# Side-chain edits in a nanobody modelled against a putative glutaredoxin

A protein surface that mixes nonpolar and charged side chains poses a double problem. A binder must shield the nonpolar groups from water while offering partners to any polar groups it buries along the way. The site considered here is such a surface, formed mostly by helices of a putative glutaredoxin from Candidatus Dojkabacteria. The binder is a nanobody (VHH) of 120 residues. All structures are computed rather than measured, so every effect on binding is a prediction.

The target sequence, which may be one domain of the protein, is: MNVRDDITKITMYSTSWCGDCVRARMFFDRFKIDYIEVDIEEQPDAEMVMRQLSGGRRSVPTIHIEYKDNAPADLLIEPDFNELAKTFLL

The starting nanobody is: QVQLQESGGGLVQPGGSLRLSCAASGSSFSDNFYGWYRQDPGKGRELVALITSSGFKSYAGSVKGRFTISRDNAKNTVYLEMSSLKPEDTAVYYCNAITFDDDYGLEDFWGQGTQVTVSS

Folding the sequences together gives this model.
Amino acid sequence: MNVRDDITKITMYSTSWCGDCVRARMFFDRFKIDYIEVDIEEQPDAEMVMRQLSGGRRSVPTIHIEYKDNAPADLLIEPDFNELAKTFLL
Amino acid sequence: QVQLQESGGGLVQPGGSLRLSCAASGSSFSDNFYGWYRQDPGKGRELVALITSSGFKSYAGSVKGRFTISRDNAKNTVYLEMSSLKPEDTAVYYCNAITFDDDYGLEDFWGQGTQVTVSS
Repeated sequence: MNVRDDITKITMYSTSWCGDCVRARMFFDRFKIDYIEVDIEEQPDAEMVMRQLSGGRRSVPTIHIEYKDNAPADLLIEPDFNELAKTFLL
Repeated sequence: QVQLQESGGGLVQPGGSLRLSCAASGSSFSDNFYGWYRQDPGKGRELVALITSSGFKSYAGSVKGRFTISRDNAKNTVYLEMSSLKPEDTAVYYCNAITFDDDYGLEDFWGQGTQVTVSS
């Protein structure tokens, strides 16, 4: 099964107690997908970065996906398991 | 909570076809993800195909174009249609269910496995 090999970095902006964030963590752990988690309540500049990426929203989780060869990044906002699967598997 | 029983394995010649079935019982079939894994002796299980609750399908690169996963929610059954079989496909094939529970989180359930042997 191929986790996408064109991804260079996954950053999840989250809070410590967020149900949708727990869902994303469980998905990443189950499919052994490496990611960087940034708690927006513990890192004050992180919320500003997240809002800039999302066009002003303070929605968690916000998952930023960077690709090889400087291809345009993707952003997931509050994804469910089906959206996570479509994005990260294959 | 979920019980899985595979069937349809056997001996087949290279280039042949097999259909594996996985009968699921227990809690809610339609909400679960299902997958087929395979395993050689002494190695870990390799994910071969996955089907989500919404019907999205994902395949290992080595089987893409040759294998098809499907589900029949009315019969609580998952299928793996295997064609153009190669000796490299020889393995024990396992059905897997992934359940999502508010209390227990993400859980995996496994069948007992069915042997597929591709040999001339």

Residues are numbered sequentially along each chain, without an antibody numbering scheme. In the starting model, the binder's CDR1 residue F33 lies against target F81 and N82, and CDR3 residue F100 also meets F81. In CDR2, T52, S53 and S54 form hydrogen bonds with target N82, while F56 rests on target A85 and K86. Target R30 receives hydrogen bonds from the binder's Y37 and N96 and a salt bridge from its D108.

Each design is made from the best one so far, called the reference, and is compared with it. The starting nanobody is the first reference.

## L50P and T52K

Combining L50P and T52K in CDR2 is predicted to diminish binding severely. In the reference, the binder's L50 only grazes target L89, and its T52 forms a hydrogen bond with target N82. The variant cannot be placed reliably on the target, so its contacts are unknown. Proline may distort the backbone, and lysine may be too long for the space threonine occupies, but the two effects cannot be separated. Neither edit is kept.

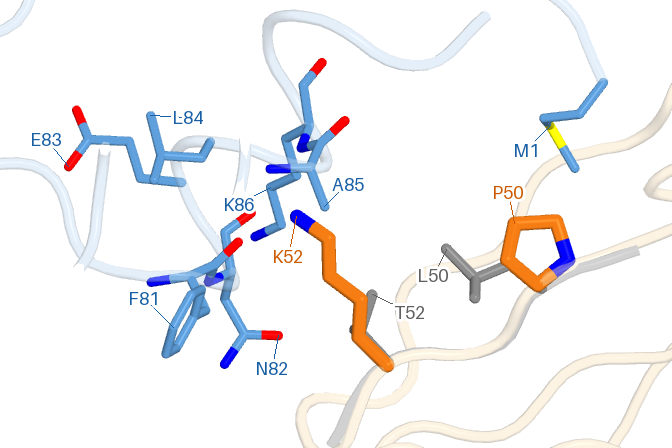
L50P and T52K are laid onto the earlier pose near target N82, A85 and K86, with old side chains in gray, new ones in orange and target residues in blue. Throughout, dashed lines are the polar contacts of just the one model drawn; some don't hold up in repeat predictions, and the text doesn't count them.

## G105Y

With G105Y in CDR3, predicted affinity rises sharply. The binder's glycine makes only marginal contact with target M26, whereas tyrosine lies against both V22 and M26. An aromatic ring suits these nonpolar side chains, and covering them is a plausible source of the gain.

The surrounding loop also adjusts. Binder Y104 now rests on target G19 and D20, and binder L106 reaches target F81, although binder I98 loses its contact with target R30. Some of the benefit may therefore come from a better-seated loop. This design becomes the reference.

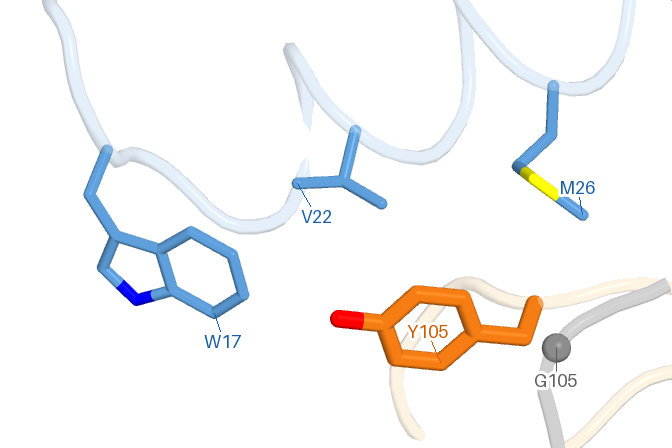
G105Y is shown with target W17, V22 and M26.

## F33W and K57I

The modelled interface improves when F33W in CDR1 is paired with K57I in CDR2. The binder's F33 touches target F81 and N82. Tryptophan keeps these contacts, extends to target F27, F31 and A85, and adds a hydrogen bond to N82. Its indole offers both a broad nonpolar face and an NH donor, a good match for an aromatic patch bordered by an amide.

Binder position 57 merely brushes target L90 as either lysine or isoleucine, and binder S54 loses its backbone hydrogen bond to target N82. The contacts point to tryptophan as the main contributor, though this design does not isolate it. Both edits pass into the new reference.

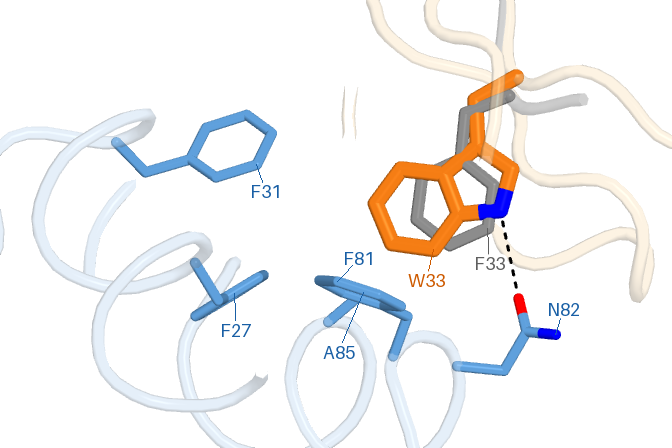
F33W is shown among target F27, F31, F81, N82 and A85.

## F56L

The CDR2 edit F56L has a negative predicted effect. The binder's phenylalanine spans target A85, K86 and L89, while leucine keeps K86 and picks up L90 but leaves the other two. Nearby, binder S58 shifts its hydrogen bond from the backbone of target L90 to that of L89, and binder S53 loses its bond to target N82. Leucine is still hydrophobic, so the loss suggests that the breadth of the ring matters here. F56 is retained.

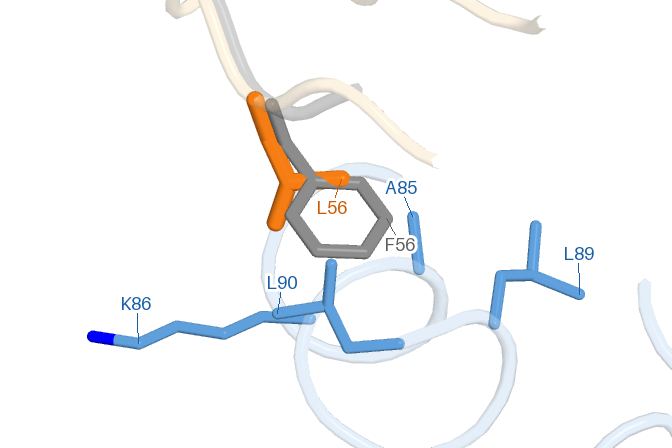
F56L is shown beside target A85, K86, L89 and L90.

## S58D

S58D, also in CDR2, is predicted to be highly damaging. The binder's serine forms a hydrogen bond with the backbone of target L90, and the aspartate variant yields no dependable model of the complex. Aspartate is larger and, when charged, cannot donate a hydrogen bond as a hydroxyl does. Because L90 ends the modelled chain, repulsion from a terminal carboxylate is also possible. The reference is unchanged.

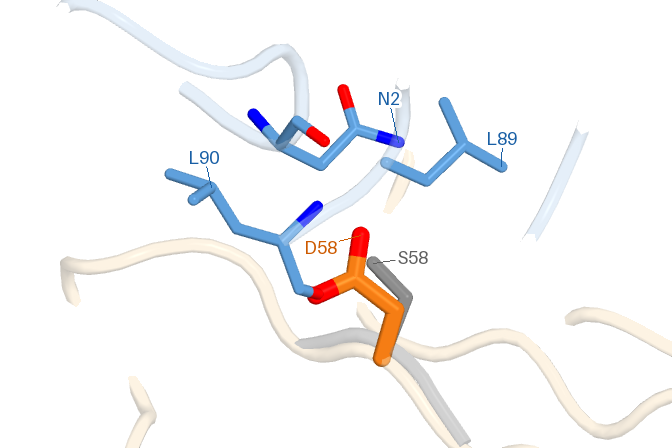
S58D is laid onto the earlier pose near target N2, L89 and L90.

## D103G

Predicted affinity falls steeply with D103G in CDR3. The backbone of the binder's D103 forms a hydrogen bond with target R23, which glycine only skims. The changes spread well beyond this position: binder W33 loses its contact with target F27, and both W33 and S53 lose their hydrogen bonds to target N82.

New contacts, including binder Y104 with target R23 and binder Y105 with target F81, do not compensate. Glycine allows many more backbone conformations than other residues, so it may loosen the loop and alter how the whole nanobody sits. The edit is discarded.

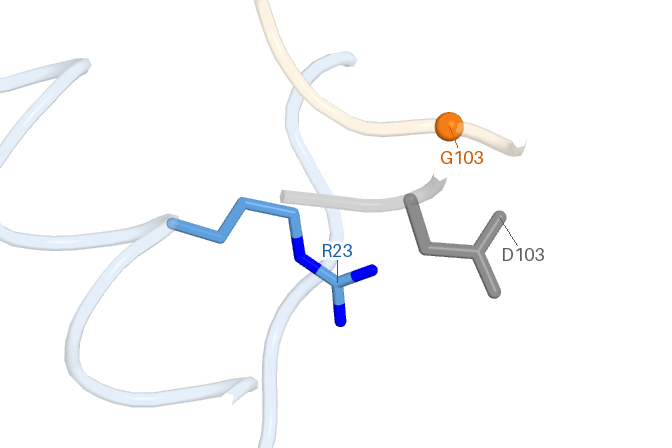
D103G is shown next to target R23.

## F100A and Y105H

When the CDR3 edits F100A and Y105H are made together, the modelled interface deteriorates markedly. Alanine at binder position 100 still meets target F81, but with far less surface to offer than phenylalanine. Histidine at 105 hardly reaches target V22 and M26, which tyrosine covers. The binder also loses the D103 backbone bond to target R23 and the Y104 contact with target D20. Both edits reduce nonpolar surface, and either could account for much of the loss. The reference keeps F100 and Y105.

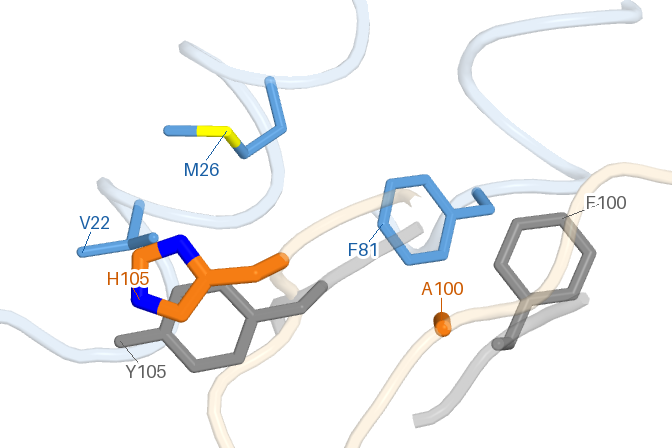
F100A and Y105H are shown with target V22, M26 and F81.

## S53T

S53T in CDR2 is predicted to be tolerated, with essentially no change in binding. Serine and threonine at this binder position both form a hydrogen bond with target N82. The hydroxyl is preserved, and the added methyl group appears neither to help nor to obstruct. With no clear gain, S53 stays.

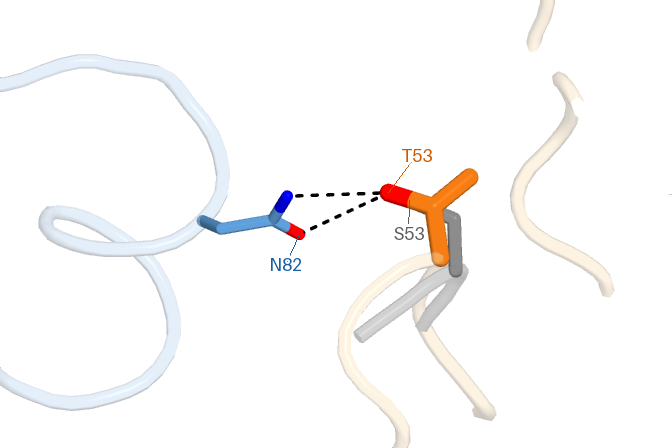
S53T is shown beside target N82.

## D103R

For D103R, the predicted effect is neutral. The binder's backbone hydrogen bond to target R23 gives way to a glancing contact, and the side-chain charge is reversed, yet neither change carries an evident cost. This casts the D103G result in a different light: glycine's flexibility is a likelier cause of that loss than the missing bond or negative charge. The reference retains D103.

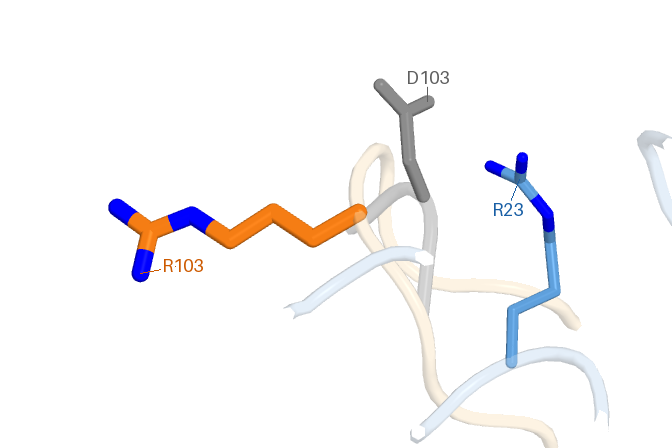
D103R is shown next to target R23.

## S58H

Introducing S58H is predicted to diminish binding drastically. No reliable pose emerges to show what replaces the binder's hydrogen bond to the backbone of target L90. Histidine can donate a hydrogen bond and is usually uncharged, so charge alone cannot explain the losses with both it and aspartate. Both are larger than serine, which suggests a tight space suited to a small hydroxyl side chain. Serine remains in place.

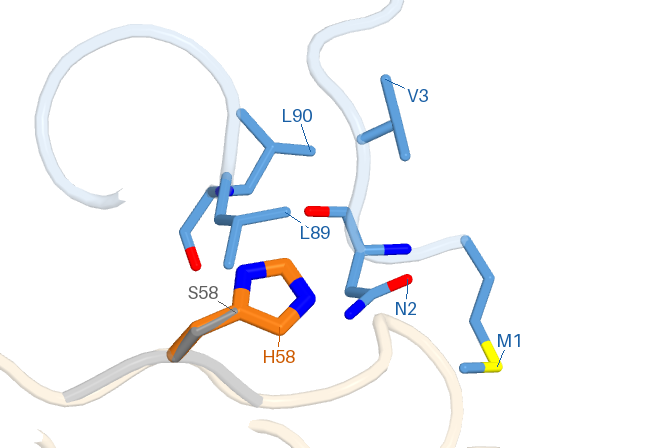
S58H is laid onto the earlier pose near target M1, N2, V3, L89 and L90.

## F56I and I57A

The CDR2 pair F56I and I57A has a strongly negative predicted effect. Of the target residues under the binder's F56, isoleucine retains only K86, giving up A85 and L89. Position 57 remains at the fringe of target L90. Binder S58 loses its hydrogen bond to that residue's backbone, binder S54 no longer rests against target N82, and framework residue L47 moves from target N2 to M1 and F31.

The result agrees with F56L in suggesting that an aliphatic side chain is a poor substitute for the ring, although I57A may share responsibility. Neither edit is carried forward.

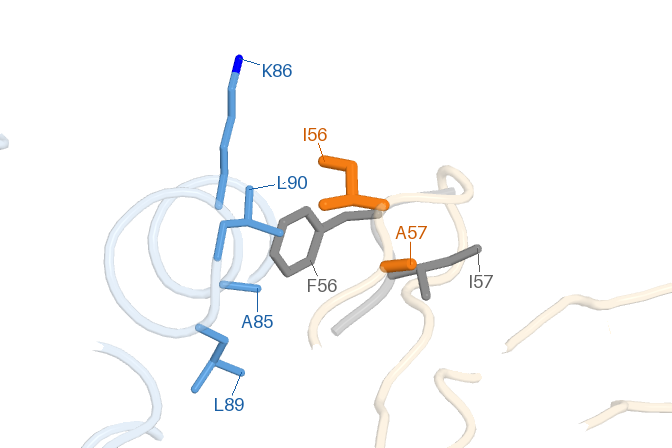
F56I and I57A are shown with target A85, K86, L89 and L90.

## F100H

Predicted affinity falls with F100H in CDR3. Histidine at this binder position still lies against target F81, so the contacts alone do not explain the decline. A reasonable inference is that the smaller, more polar imidazole is a poorer partner for a phenyl ring and costs more to remove from water. This also fits the design containing F100A. Phenylalanine is kept.

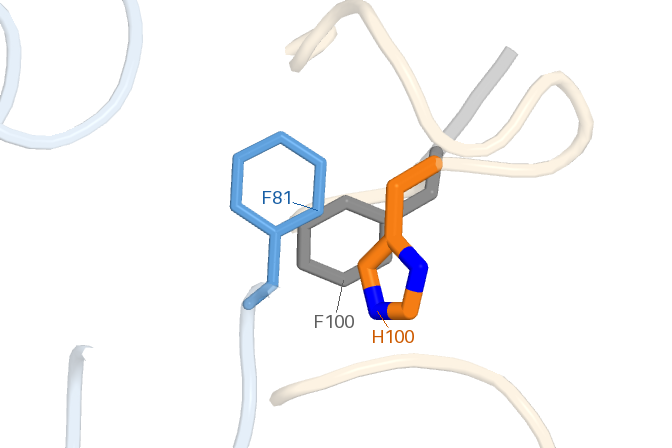
F100H is shown against target F81.

## T52Q and L106W

Together, T52Q in CDR2 and L106W in CDR3 are predicted to be severely damaging. In the current reference, the binder's T52 lies just at the edge of target N82 and A85, while its L106 nestles among target M26, R30 and F81. The variant has no trustworthy pose. Tryptophan may overfill the space that leucine occupies, but this design, like the one containing T52K, also lengthens residue 52. The cause remains unresolved, and both edits are dropped.

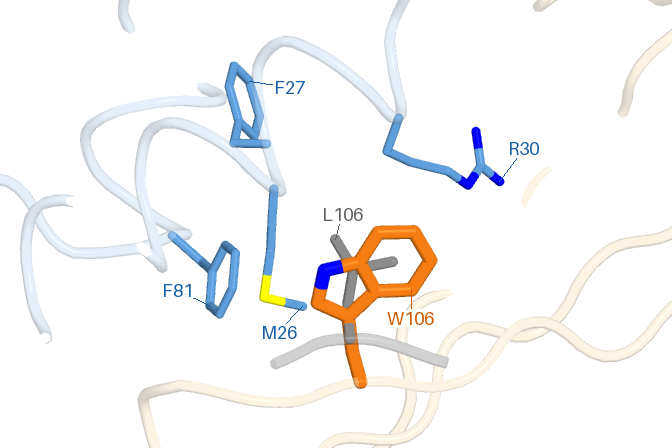
L106W is shown among target M26, F27, R30 and F81.

## Y104T

The CDR3 edit Y104T brings a large fall in predicted affinity. The binder's tyrosine lies over target G19 and D20, and with threonine the complex can no longer be modelled with confidence. A glycine in a helix leaves backbone exposed for a flat ring to cover. Threonine retains a hydroxyl but is probably too short to reach this surface. Y104 remains in the reference.

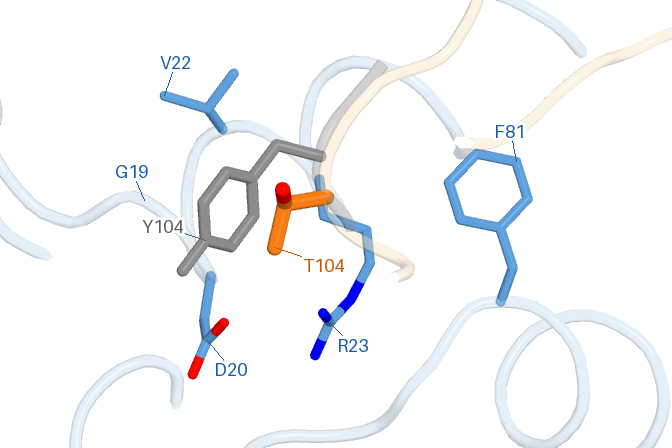
Y104T is shown with target G19, D20, V22, R23 and F81.

## S54R and D103G

Pairing S54R in CDR2 with D103G in CDR3 is predicted to diminish binding greatly. In the reference, binder S54 touches target N82 and forms a hydrogen bond with it, while the binder's D103 backbone bonds to target R23. The variant has no credible pose in which to follow these contacts. Arginine would bring bulk and positive charge near target K86, but D103G alone already causes a large predicted loss, so little can be concluded about S54R. The reference stands.

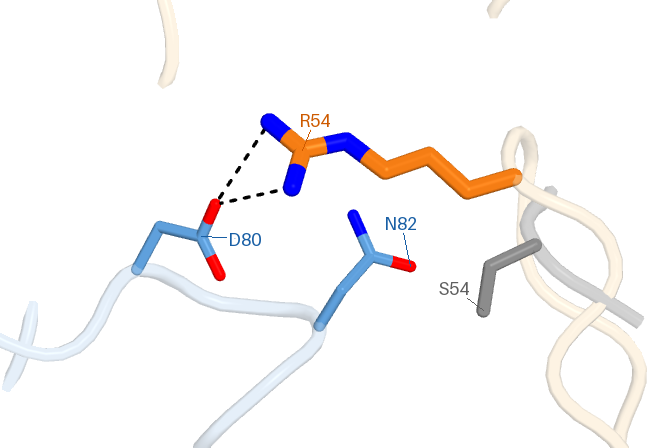
S54R is shown near target D80 and N82.

## S54D

S54D is predicted to boost binding. Aspartate at this binder position gives up serine's hydrogen bond to target N82 but stays in contact with that residue, and it forms a salt bridge with target K86. A short acidic side chain seems well placed to pair with the lysine, while binder W33 and S53 still supply hydrogen bonds to N82. The same residue is predicted to be damaging at binder position 58, which shows how much the value of a charge depends on its neighbours. This design becomes the reference.

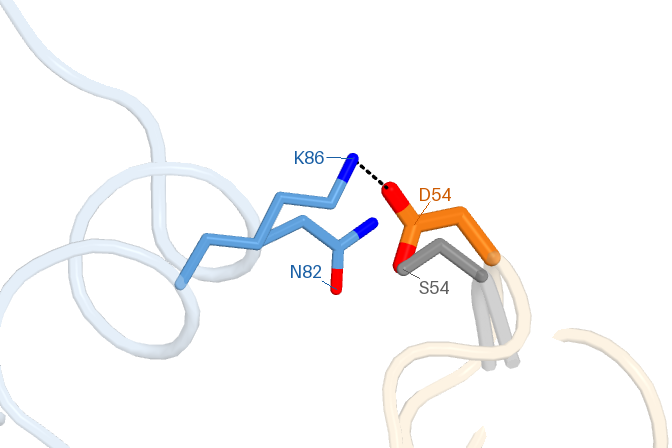
S54D is shown with target N82 and K86.

## I57L

With I57L in CDR2, predicted affinity holds steady. Isoleucine and leucine at this binder position both make only slight contact with target L90. Moving the branch point of a side chain so peripheral to the interface would be expected to matter little. I57 is retained.

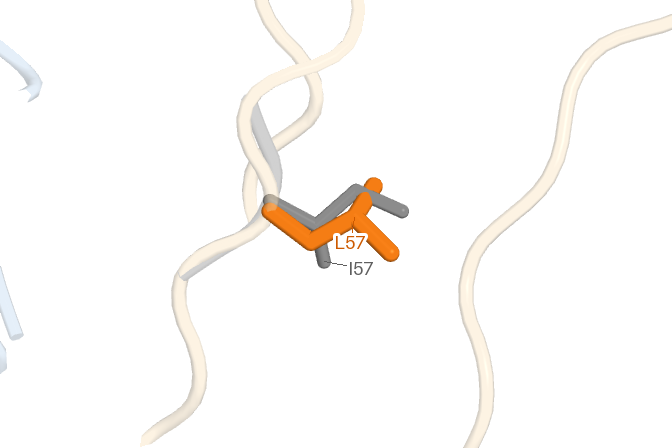
I57L is shown alone, with no target residue close enough to be drawn.

## D108Y

The predicted effect of D108Y in CDR3 is strongly negative. The binder's aspartate lies against target R30 and forms a salt bridge with it, whereas the tyrosine variant cannot be positioned reliably. Tyrosine removes the countercharge from an arginine that the binder closely surrounds, and it adds considerable bulk. Either change could explain the result, and the reference keeps D108.

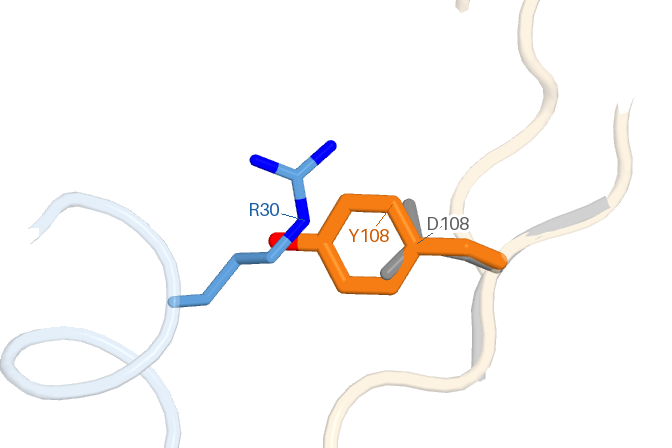
D108Y is laid onto the earlier pose beside target R30.

## D103M

D103M is predicted to be tolerated, leaving binding about where it was. Methionine at this binder position loses the backbone hydrogen bond to target R23 and only lightly touches R23 and F81. Acidic, basic and nonpolar side chains thus perform similarly here, which supports the inference that glycine's cost comes from backbone freedom. The edit is not adopted.

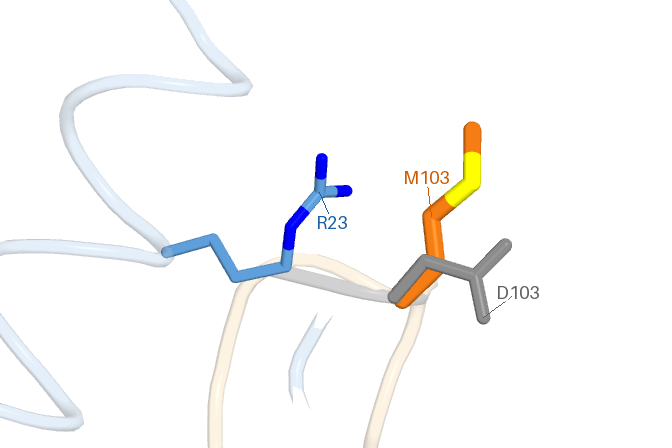
D103M is shown next to target R23.

## The resulting nanobody

The best design overall carries F33W, S54D, K57I and G105Y. Its predicted binding is far better than that of the starting nanobody, and its interface is modelled with confidence.

Its sequence is: QVQLQESGGGLVQPGGSLRLSCAASGSSFSDNWYGWYRQDPGKGRELVALITSDGFISYAGSVKGRFTISRDNAKNTVYLEMSSLKPEDTAVYYCNAITFDDDYYLEDFWGQGTQVTVSS

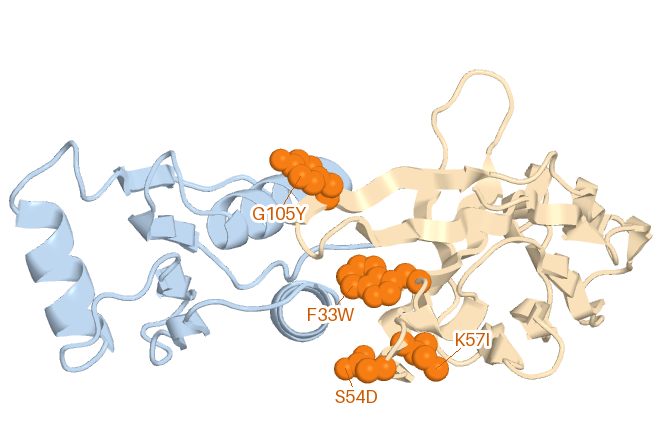
The whole final complex is shown with the target in pale blue, the binder in pale orange and the side chains that differ from the start as orange spheres.

## What this target asks of a binder

The predictions favor broad aromatic side chains across this largely helical surface. In the binder's CDR3, Y104 covers target G19 and D20, Y105 covers V22 and M26, and F100 meets F81. Binder L106 fits among target M26, R30 and F81. In CDR2, F56 spans target A85, K86 and L89. The CDR1 residue W33 reaches the target's F27, F31 and F81 while bonding to N82, although its benefit is seen only in combination with K57I.

Among polar groups, the models favor acidic residues opposite the target's basic ones: binder D108 for R30, supported by hydrogen bonds from Y37 and N96, and binder D54 for K86. They also favor small hydroxyl side chains, with serine or threonine at binder position 53 for target N82 and serine at 58 for the backbone of target L90. Binder position 57 accepts either isoleucine or leucine, and 103 accepts aspartate, arginine or methionine.

The predictions argue against smaller or more polar replacements for the binder's aromatic residues, larger side chains at 58, glycine at 103 and replacement of the acid at 108 with a bulky neutral ring. Proline at 50, longer side chains at 52, arginine at 54 and tryptophan at 106 also warrant caution, though each appears only alongside another edit.